# Editing a nanobody against an NRDE family protein

The target was an NRDE family protein from a Bacteroidia bacterium.

Target sequence: MCTVTYVPLKSNSYILTQNRDEGYNRPHALSPKIYNQEGSSLLYPKDPVGNGTWMATSDNGLSACLLNGAFEKHKRNLPYDKSRGLILLDLFAYGNVPDFISDYKLNNIEPFTIIAIDKRNGGFEIAWDENILHSNKFSLDQHQIWSSSTLYSLSQKKERHQWYKDKIALGEMKHWDNAMQFHLQSNNNTENAILMKREHVGTVSVTSVKLSDETTEMKYLDLQNKEEIKVNLNTAVLNK

Starting nanobody: EVQLVESGGGLVQAGGSLRLSCVASGINIEFFTMAWYRQPPGNERDWVATIGLKKIDYADSVKGRFTVSRDNAKNTLYLQMNSLEPEDTATYYCWDNMFEIWGQGTLVTVSS

A model of the two together, with the target as the first chain:
Amino acid sequence: MCTVTYVPLKSNSYILTQNRDEGYNRPHALSPKIYNQEGSSLLYPKDPVGNGTWMATSDNGLSACLLNGAFEKHKRNLPYDKSRGLILLDLFAYGNVPDFISDYKLNNIEPFTIIAIDKRNGGFEIAWDENILHSNKFSLDQHQIWSSSTLYSLSQKKERHQWYKDKIALGEMKHWDNAMQFHLQSNNNTENAILMKREHVGTVSVTSVKLSDETTEMKYLDLQNKEEIKVNLNTAVLNK
Amino acid sequence: EVQLVESGGGLVQAGGSLRLSCVASGINIEFFTMAWYRQPPGNERDWVATIGLKKIDYADSVKGRFTVSRDNAKNTLYLQMNSLEPEDTATYYCWDNMFEIWGQGTLVTVSS
């Protein structure tokens, strides 16, 4: 997973969007479905390899997505005990992000970053570097962009940050269509294009969540299966 | 913001041809299902054709006469209309499925 943007909207609403950049030979993902668990419903696309996901949202005000790696490119020390995509689903089982940070046990897990938007507790960047689980809060009132440390250099991340700031300055990012289209930009200088196309890896899908007080909605564009999926998750618990 | 702008409408004799264009901005139409609709005078908006990511579909009333296509380099959707009939008289609209955005329309009038 390579690029994540967060767009604050009025009334504590937001848009959270992610590119899945993946090896072309990986089995294709399953389109987003609603999965029910005790006390809540989750909406996410499924990675059939590990039975996890890279992005999910719930009817209780939690959205989260996964980036490969922590702060730096790492050497892979296979095998690992659990897929990072299943760890993302375990976050939703905890019910809130502070409890996950304090209580979740990590051993022999590949480095990852989770971006979590917890309506009750705020925004969290959670990074596992193989030794320590780091956490930082970020403001839900500000636009944010993240890029995977395993795929993008510091200079590439700075360039992506500037592109995002330019779109914000034009007033474009507050519209869901423009927020998703930022993730589909293909420029003439292809080494750092948001829509990645490399020899063995590229953007295979774009997933976008819009959360409001009344609804949680997901738009999913599958570039491999050539599918457009729109799913609404009723947030009746939040409406009361 | 996505904008869709139709052009190419006009007056044509029955049996004639027209090509409509829909120029998109703020959306890369390569990745999305697009469609043409039409609204005959005094009537509801009717579906005409859909160009999806994998397949193309047409309303029965236009099959064999109309062809939808796209030019990704120009970010433009086309509707080629052949063998036009007076009942094809309508305002023609371009539509995007993912965001449900409409263009403003272009009028086609087919005279007897």

All structures and outcomes here came from computational predictions of the interface, and none was measured.

## CDR1 and its neighbouring loops

Round 1 made two edits to the binder: N to F at position 28, in CDR1, and K to Y at position 54, in CDR2. According to the prediction, they made it far worse at holding the target, so the starting design remained the incumbent. N28 had only grazed target Q181, whereas K54 had hydrogen-bonded to the backbone of target N225 and rested against K226. A rigid ring may not reproduce lysine's flexible reach, but the variant had no reliable pose, and neither edit was tested alone.

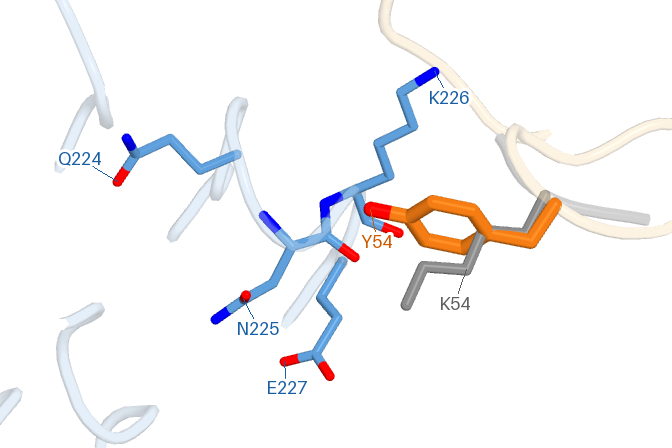
K to Y at position 54, overlaid on the earlier pose, with the old side chain gray, the new one orange and target Q224 through E227 blue. The close-ups each come from a single predicted structure, whose polar contacts are dashed; the text counts only contacts that most of the models share.

Round 2 combined F to I at position 32, in CDR1, with N to Y at position 97, in CDR3. Versus the incumbent, the variant was predicted to bind far more weakly. F32 had lain against target Q181, L184 and L221, while N97 had hydrogen-bonded to target E228 and, through the backbone, K230. Isoleucine may have covered the leucines less well than a flat ring, although the tyrosine could also explain why no convincing complex emerged.

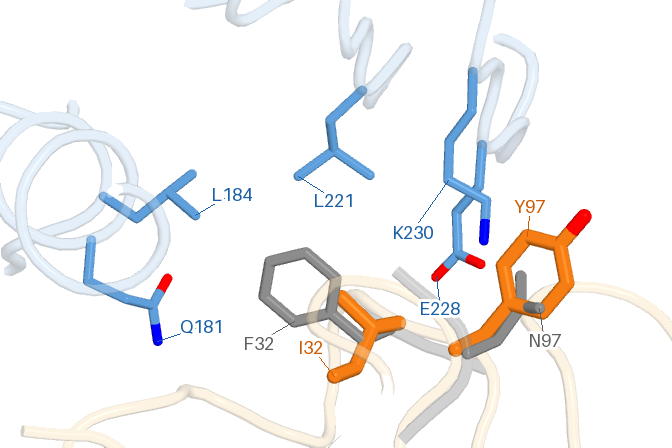
F to I at position 32 and N to Y at position 97, overlaid on the earlier pose beside target Q181, L184, L221, E228 and K230.

Round 3 changed G to S at position 26, in CDR1. Against the target, this variant performed better than the incumbent in the prediction, and the edit was kept. Both residues merely brushed target N178 and Q181, so their contacts did not explain the gain. Serine allows fewer backbone conformations than glycine and may have steadied the loop.

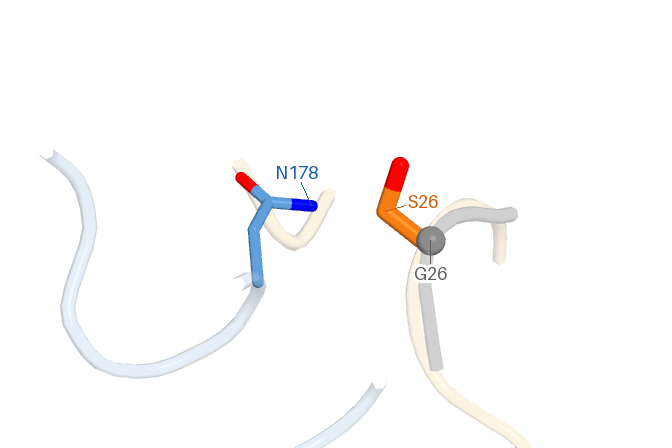
G to S at position 26, beside target N178.

## CDR2 and the target strand at K226

Round 4 tried L to V at position 53, in CDR2. With this edit, the binder's affinity was expected to fall steeply below the incumbent's. L53 had leaned on target K226, E227 and E228, charged residues whose carbon stems can still support nonpolar contact. Valine is shorter and branches nearer the backbone, so it may have failed to reach them. Its binding pose was uncertain.

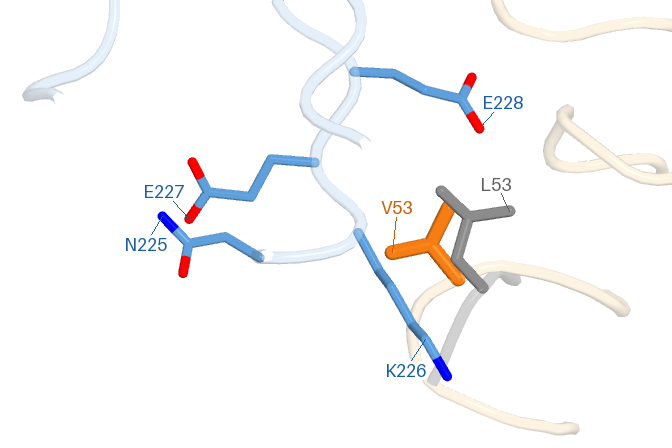
L to V at position 53, with target N225 through E228.

## CDR1 and CDR3 along the target helix

Round 5 paired F to K at position 32 with F to Y at position 99, in CDR3. The prediction made this binder much worse than the incumbent at holding the target. F32 had covered target L184 and L221, and F99 had nestled against target D177, M180 and K219. Burying a charge or a hydroxyl without a partner is costly, so either edit could account for the lack of a dependable pose.

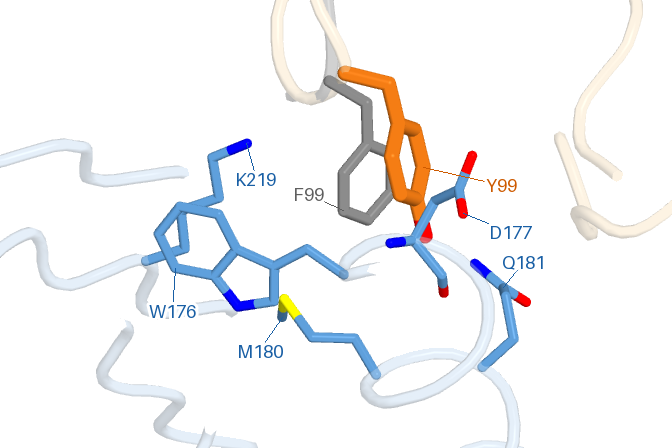
F to Y at position 99, overlaid on the earlier pose among target W176, D177, M180, Q181 and K219.

Round 6 brought I to E at position 27, in CDR1, and F to H at position 99. Next to the incumbent, the variant's computed binding was far weaker. I27 had touched target Q181, and F99 had spanned the target's helix at M180 and strand at K219. Both edits made nonpolar contacts polar, plausibly favoring water over the target, but the variant could not be placed reliably.

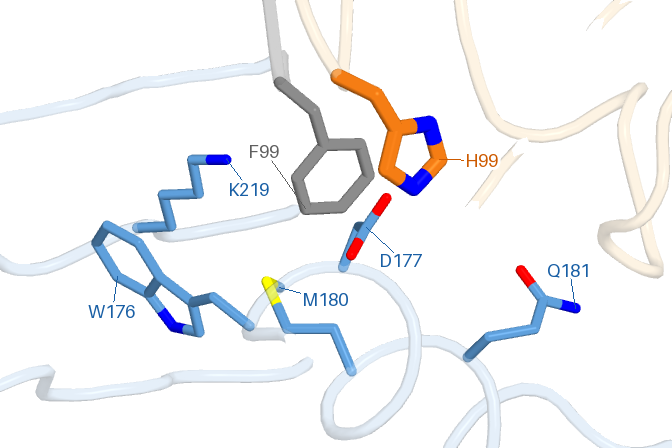
F to H at position 99, with target W176, D177, M180, Q181 and K219.

## Position 53 in CDR2

Round 7 changed L to H at position 53. Against the target, the modelled variant performed worse than the incumbent. H53 stayed against target K226 and E228 and gained a hydrogen bond to E228, but lost leucine's contact with E227. A new hydrogen bond replaces bonds to water, so it may have returned too little to offset the altered fit.

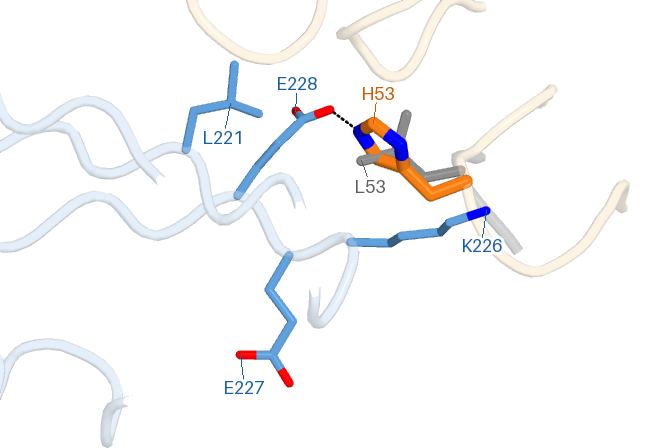
L to H at position 53, with target L221, K226, E227 and E228.

Round 8 tried L to R at position 53. With arginine there, affinity was expected to fall relative to the incumbent. R53 hydrogen-bonded to the backbone of target L223 and still touched K226, while binder M98 gained contact with target L221. However, the contacts of position 53 with target E227 and E228 disappeared, and no salt bridge replaced them. That loss, or the positive charge beside K226, may have outweighed the additions.

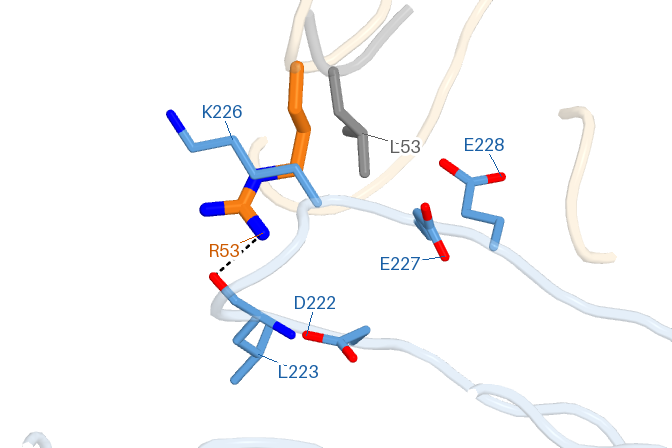
L to R at position 53, with target D222, L223, K226, E227 and E228.

## CDR3 and the target strands

Round 9 changed M to F at position 98, in CDR3. According to the prediction, this left the binder far worse at holding the target than the incumbent. M98 had fitted among target K219, E228 and K230, with a backbone hydrogen bond to K219. Methionine can bend between neighbours, whereas a broad ring may have crowded them and disturbed that bond. No trustworthy pose was available to confirm this.

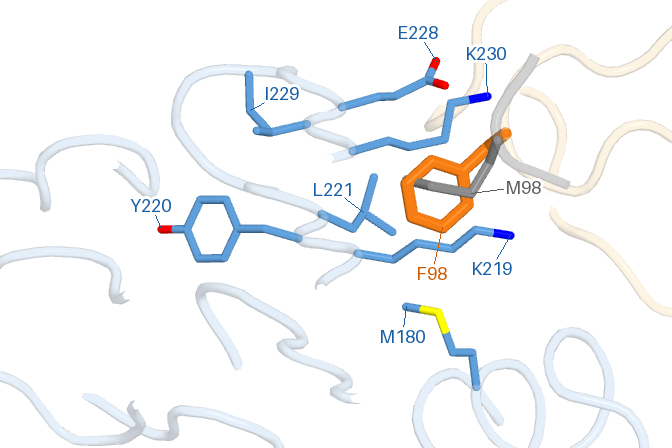
M to F at position 98, with target residues including K219, L221, E228 and K230.

Round 10 combined N to T at position 28 with N to W at position 97. Versus the incumbent, the variant was predicted to bind more tightly, and both edits were carried forward. T28 kept the backbone hydrogen bond that N28 had by then formed with target Q181, and added a side-chain bond to it. W97 gave up asparagine's hydrogen bond to target E228 but lay against E228 and K230, preserving the backbone bond to K230. The gain could have come from threonine's hydroxyl, from tryptophan covering those long side chains, or from both.

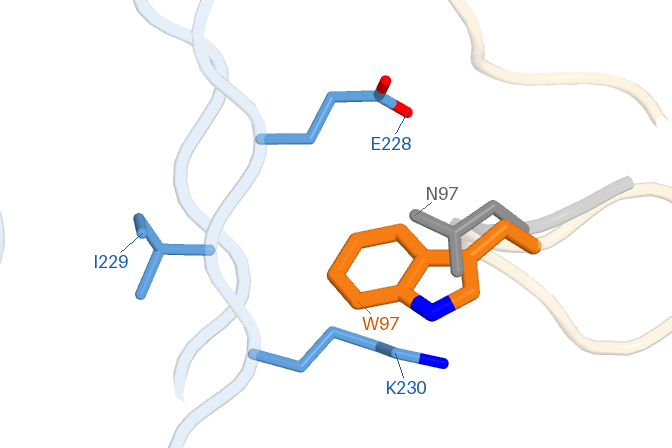
N to W at position 97, with target E228, I229 and K230.

## CDR1 and CDR2 together

Round 11 made the edits F to W at position 32 and L to E at position 53. Against the target, this variant's predicted performance was far worse than the new incumbent's. F32 had sat on target L184 and L221, and L53 on target K226 and E228. Tryptophan may have been too bulky, or glutamate may have been repelled by target E227 and E228. The pose was unresolved, and the two effects could not be separated.

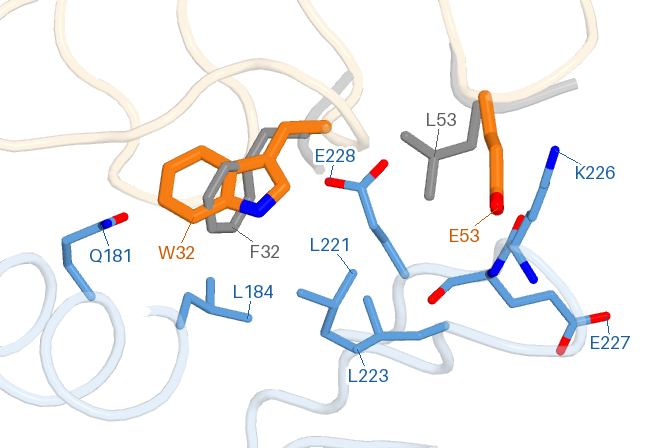
F to W at position 32 and L to E at position 53, overlaid on the earlier pose near target L184, L221 and K226 through E228.

Round 12 paired I to L at position 27 with L to Q at position 53. With both edits, affinity was expected to rise, and the variant became the incumbent. Position 27 only skimmed target Q181 before and after. Q53 retained contact with target K226 but lost E228, while binder I101 newly met target D177. Uncharged, flexible glutamine may suit this polar stretch, but the contacts did not clearly explain the gain, and neither edit was isolated.

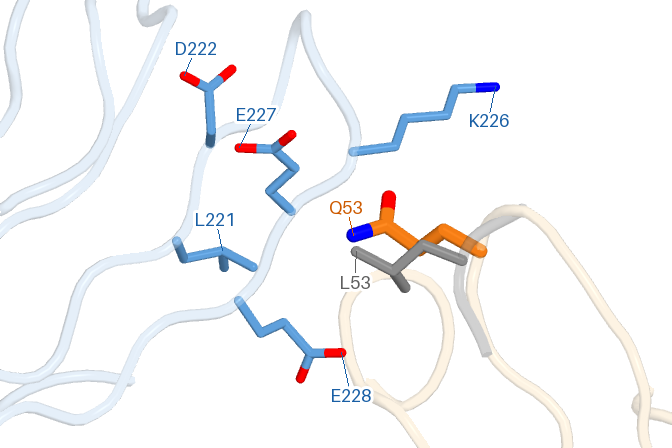
L to Q at position 53, with target L221, D222 and K226 through E228.

Round 13 changed L to F at position 27 and F to L at position 31, both in CDR1. Compared with the incumbent, the variant had far weaker predicted binding. L27 had hardly reached target Q181, but F31 had been seated among target L184, L195, L221 and L223. The smaller leucine may have underfilled this hydrophobic patch, although extra bulk at position 27 could also explain the absence of a credible pose.

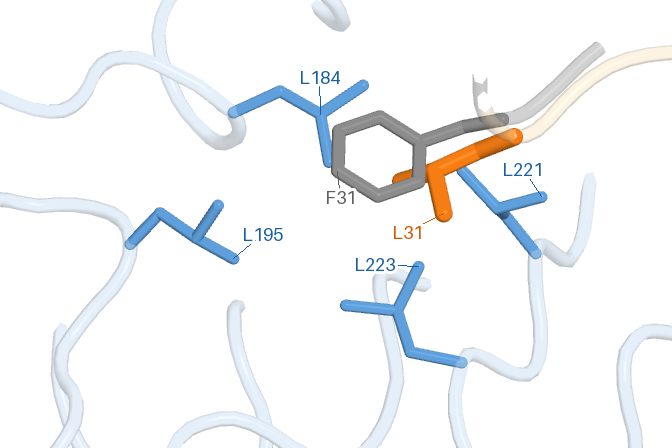
F to L at position 31, overlaid on the earlier pose among target L184, L195, L221 and L223.

## Around target M180 and E228

Round 14 tried F to I at position 99 alone. The prediction had this binder holding the target far less well than the incumbent. F99 had contacted target W176, D177, M180 and K219, and the variant could not be positioned with confidence. Since isoleucine is also nonpolar, the result suggested that the ring's size and shape mattered as well as its hydrophobicity.

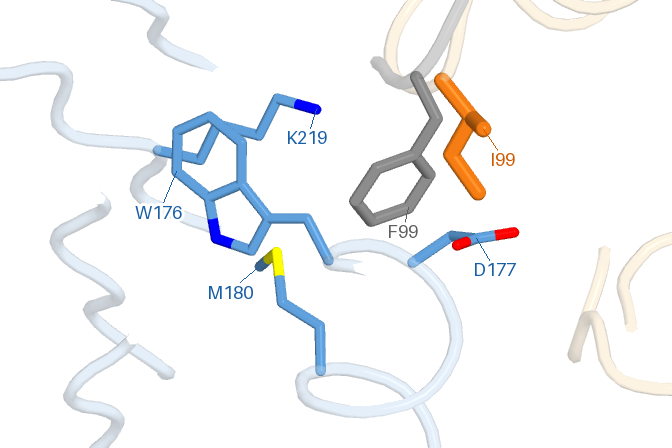
F to I at position 99, with target W176, D177, M180 and K219.

Round 15 combined T to I at position 33, in CDR1, with F to I at position 99. Versus the incumbent, computed binding was again far weaker. T33 had hydrogen-bonded to target E228 through both backbone and side chain, and isoleucine lacks the hydroxyl needed for the latter. No reliable pose emerged, but the edit at position 99 had done that alone, so little could be concluded about position 33.

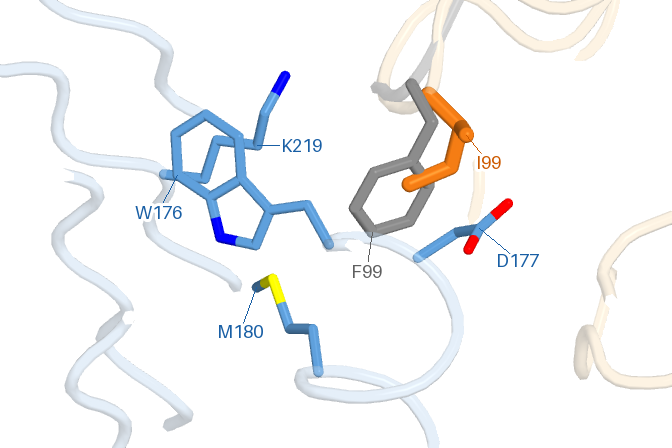
F to I at position 99, overlaid on the earlier pose beside target W176, D177, M180 and K219.

## The whole interface

The best design came from round 12, and differed from the start by S26, L27, T28, Q53 and W97. It was predicted to bind far better than the starting nanobody, with a confidently modelled interface.

Final sequence: EVQLVESGGGLVQAGGSLRLSCVASSLTIEFFTMAWYRQPPGNERDWVATIGQKKIDYADSVKGRFTVSRDNAKNTLYLQMNSLEPEDTATYYCWDWMFEIWGQGTLVTVSS

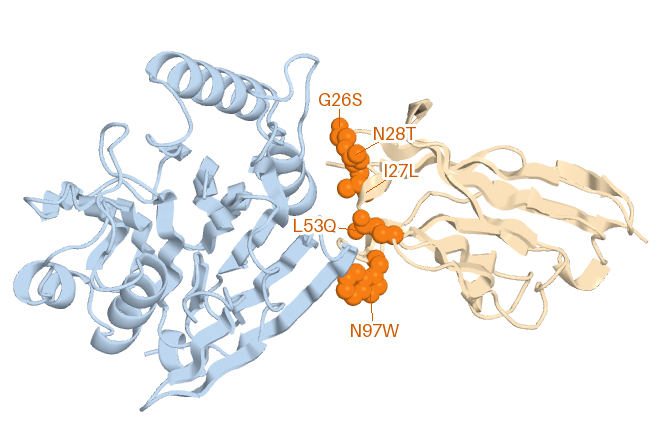
The final complex, with the target pale blue, the binder pale orange and the side chains that differ from the start as orange spheres.

The predictions favored a binder with phenylalanines at positions 31 and 32, on the target's leucine patch, and at position 99, beside target W176 and M180. Along the target's strands, they favored flexible M98 and designs retaining T33's hydrogen bonds to target E228 and K54's to N225. Binder E100 formed a salt bridge with target K230, and binder E1 and V2 made backbone hydrogen bonds to the target helix, though none of these three was varied.

The predicted gains came around that core: a small serine at position 26, a hydrogen-bonding threonine at 28 together with a broad tryptophan at 97, and leucine at 27 together with neutral glutamine at 53.

Single edits argued against valine, histidine or arginine at position 53, phenylalanine at 98 and isoleucine at 99. Every variant replacing F31, F32 or F99 fared far worse, although the evidence for the first two came only from paired edits. Overall, the predictions favored preserving those rings and the backbone hydrogen bonds while adjusting the side chains around them.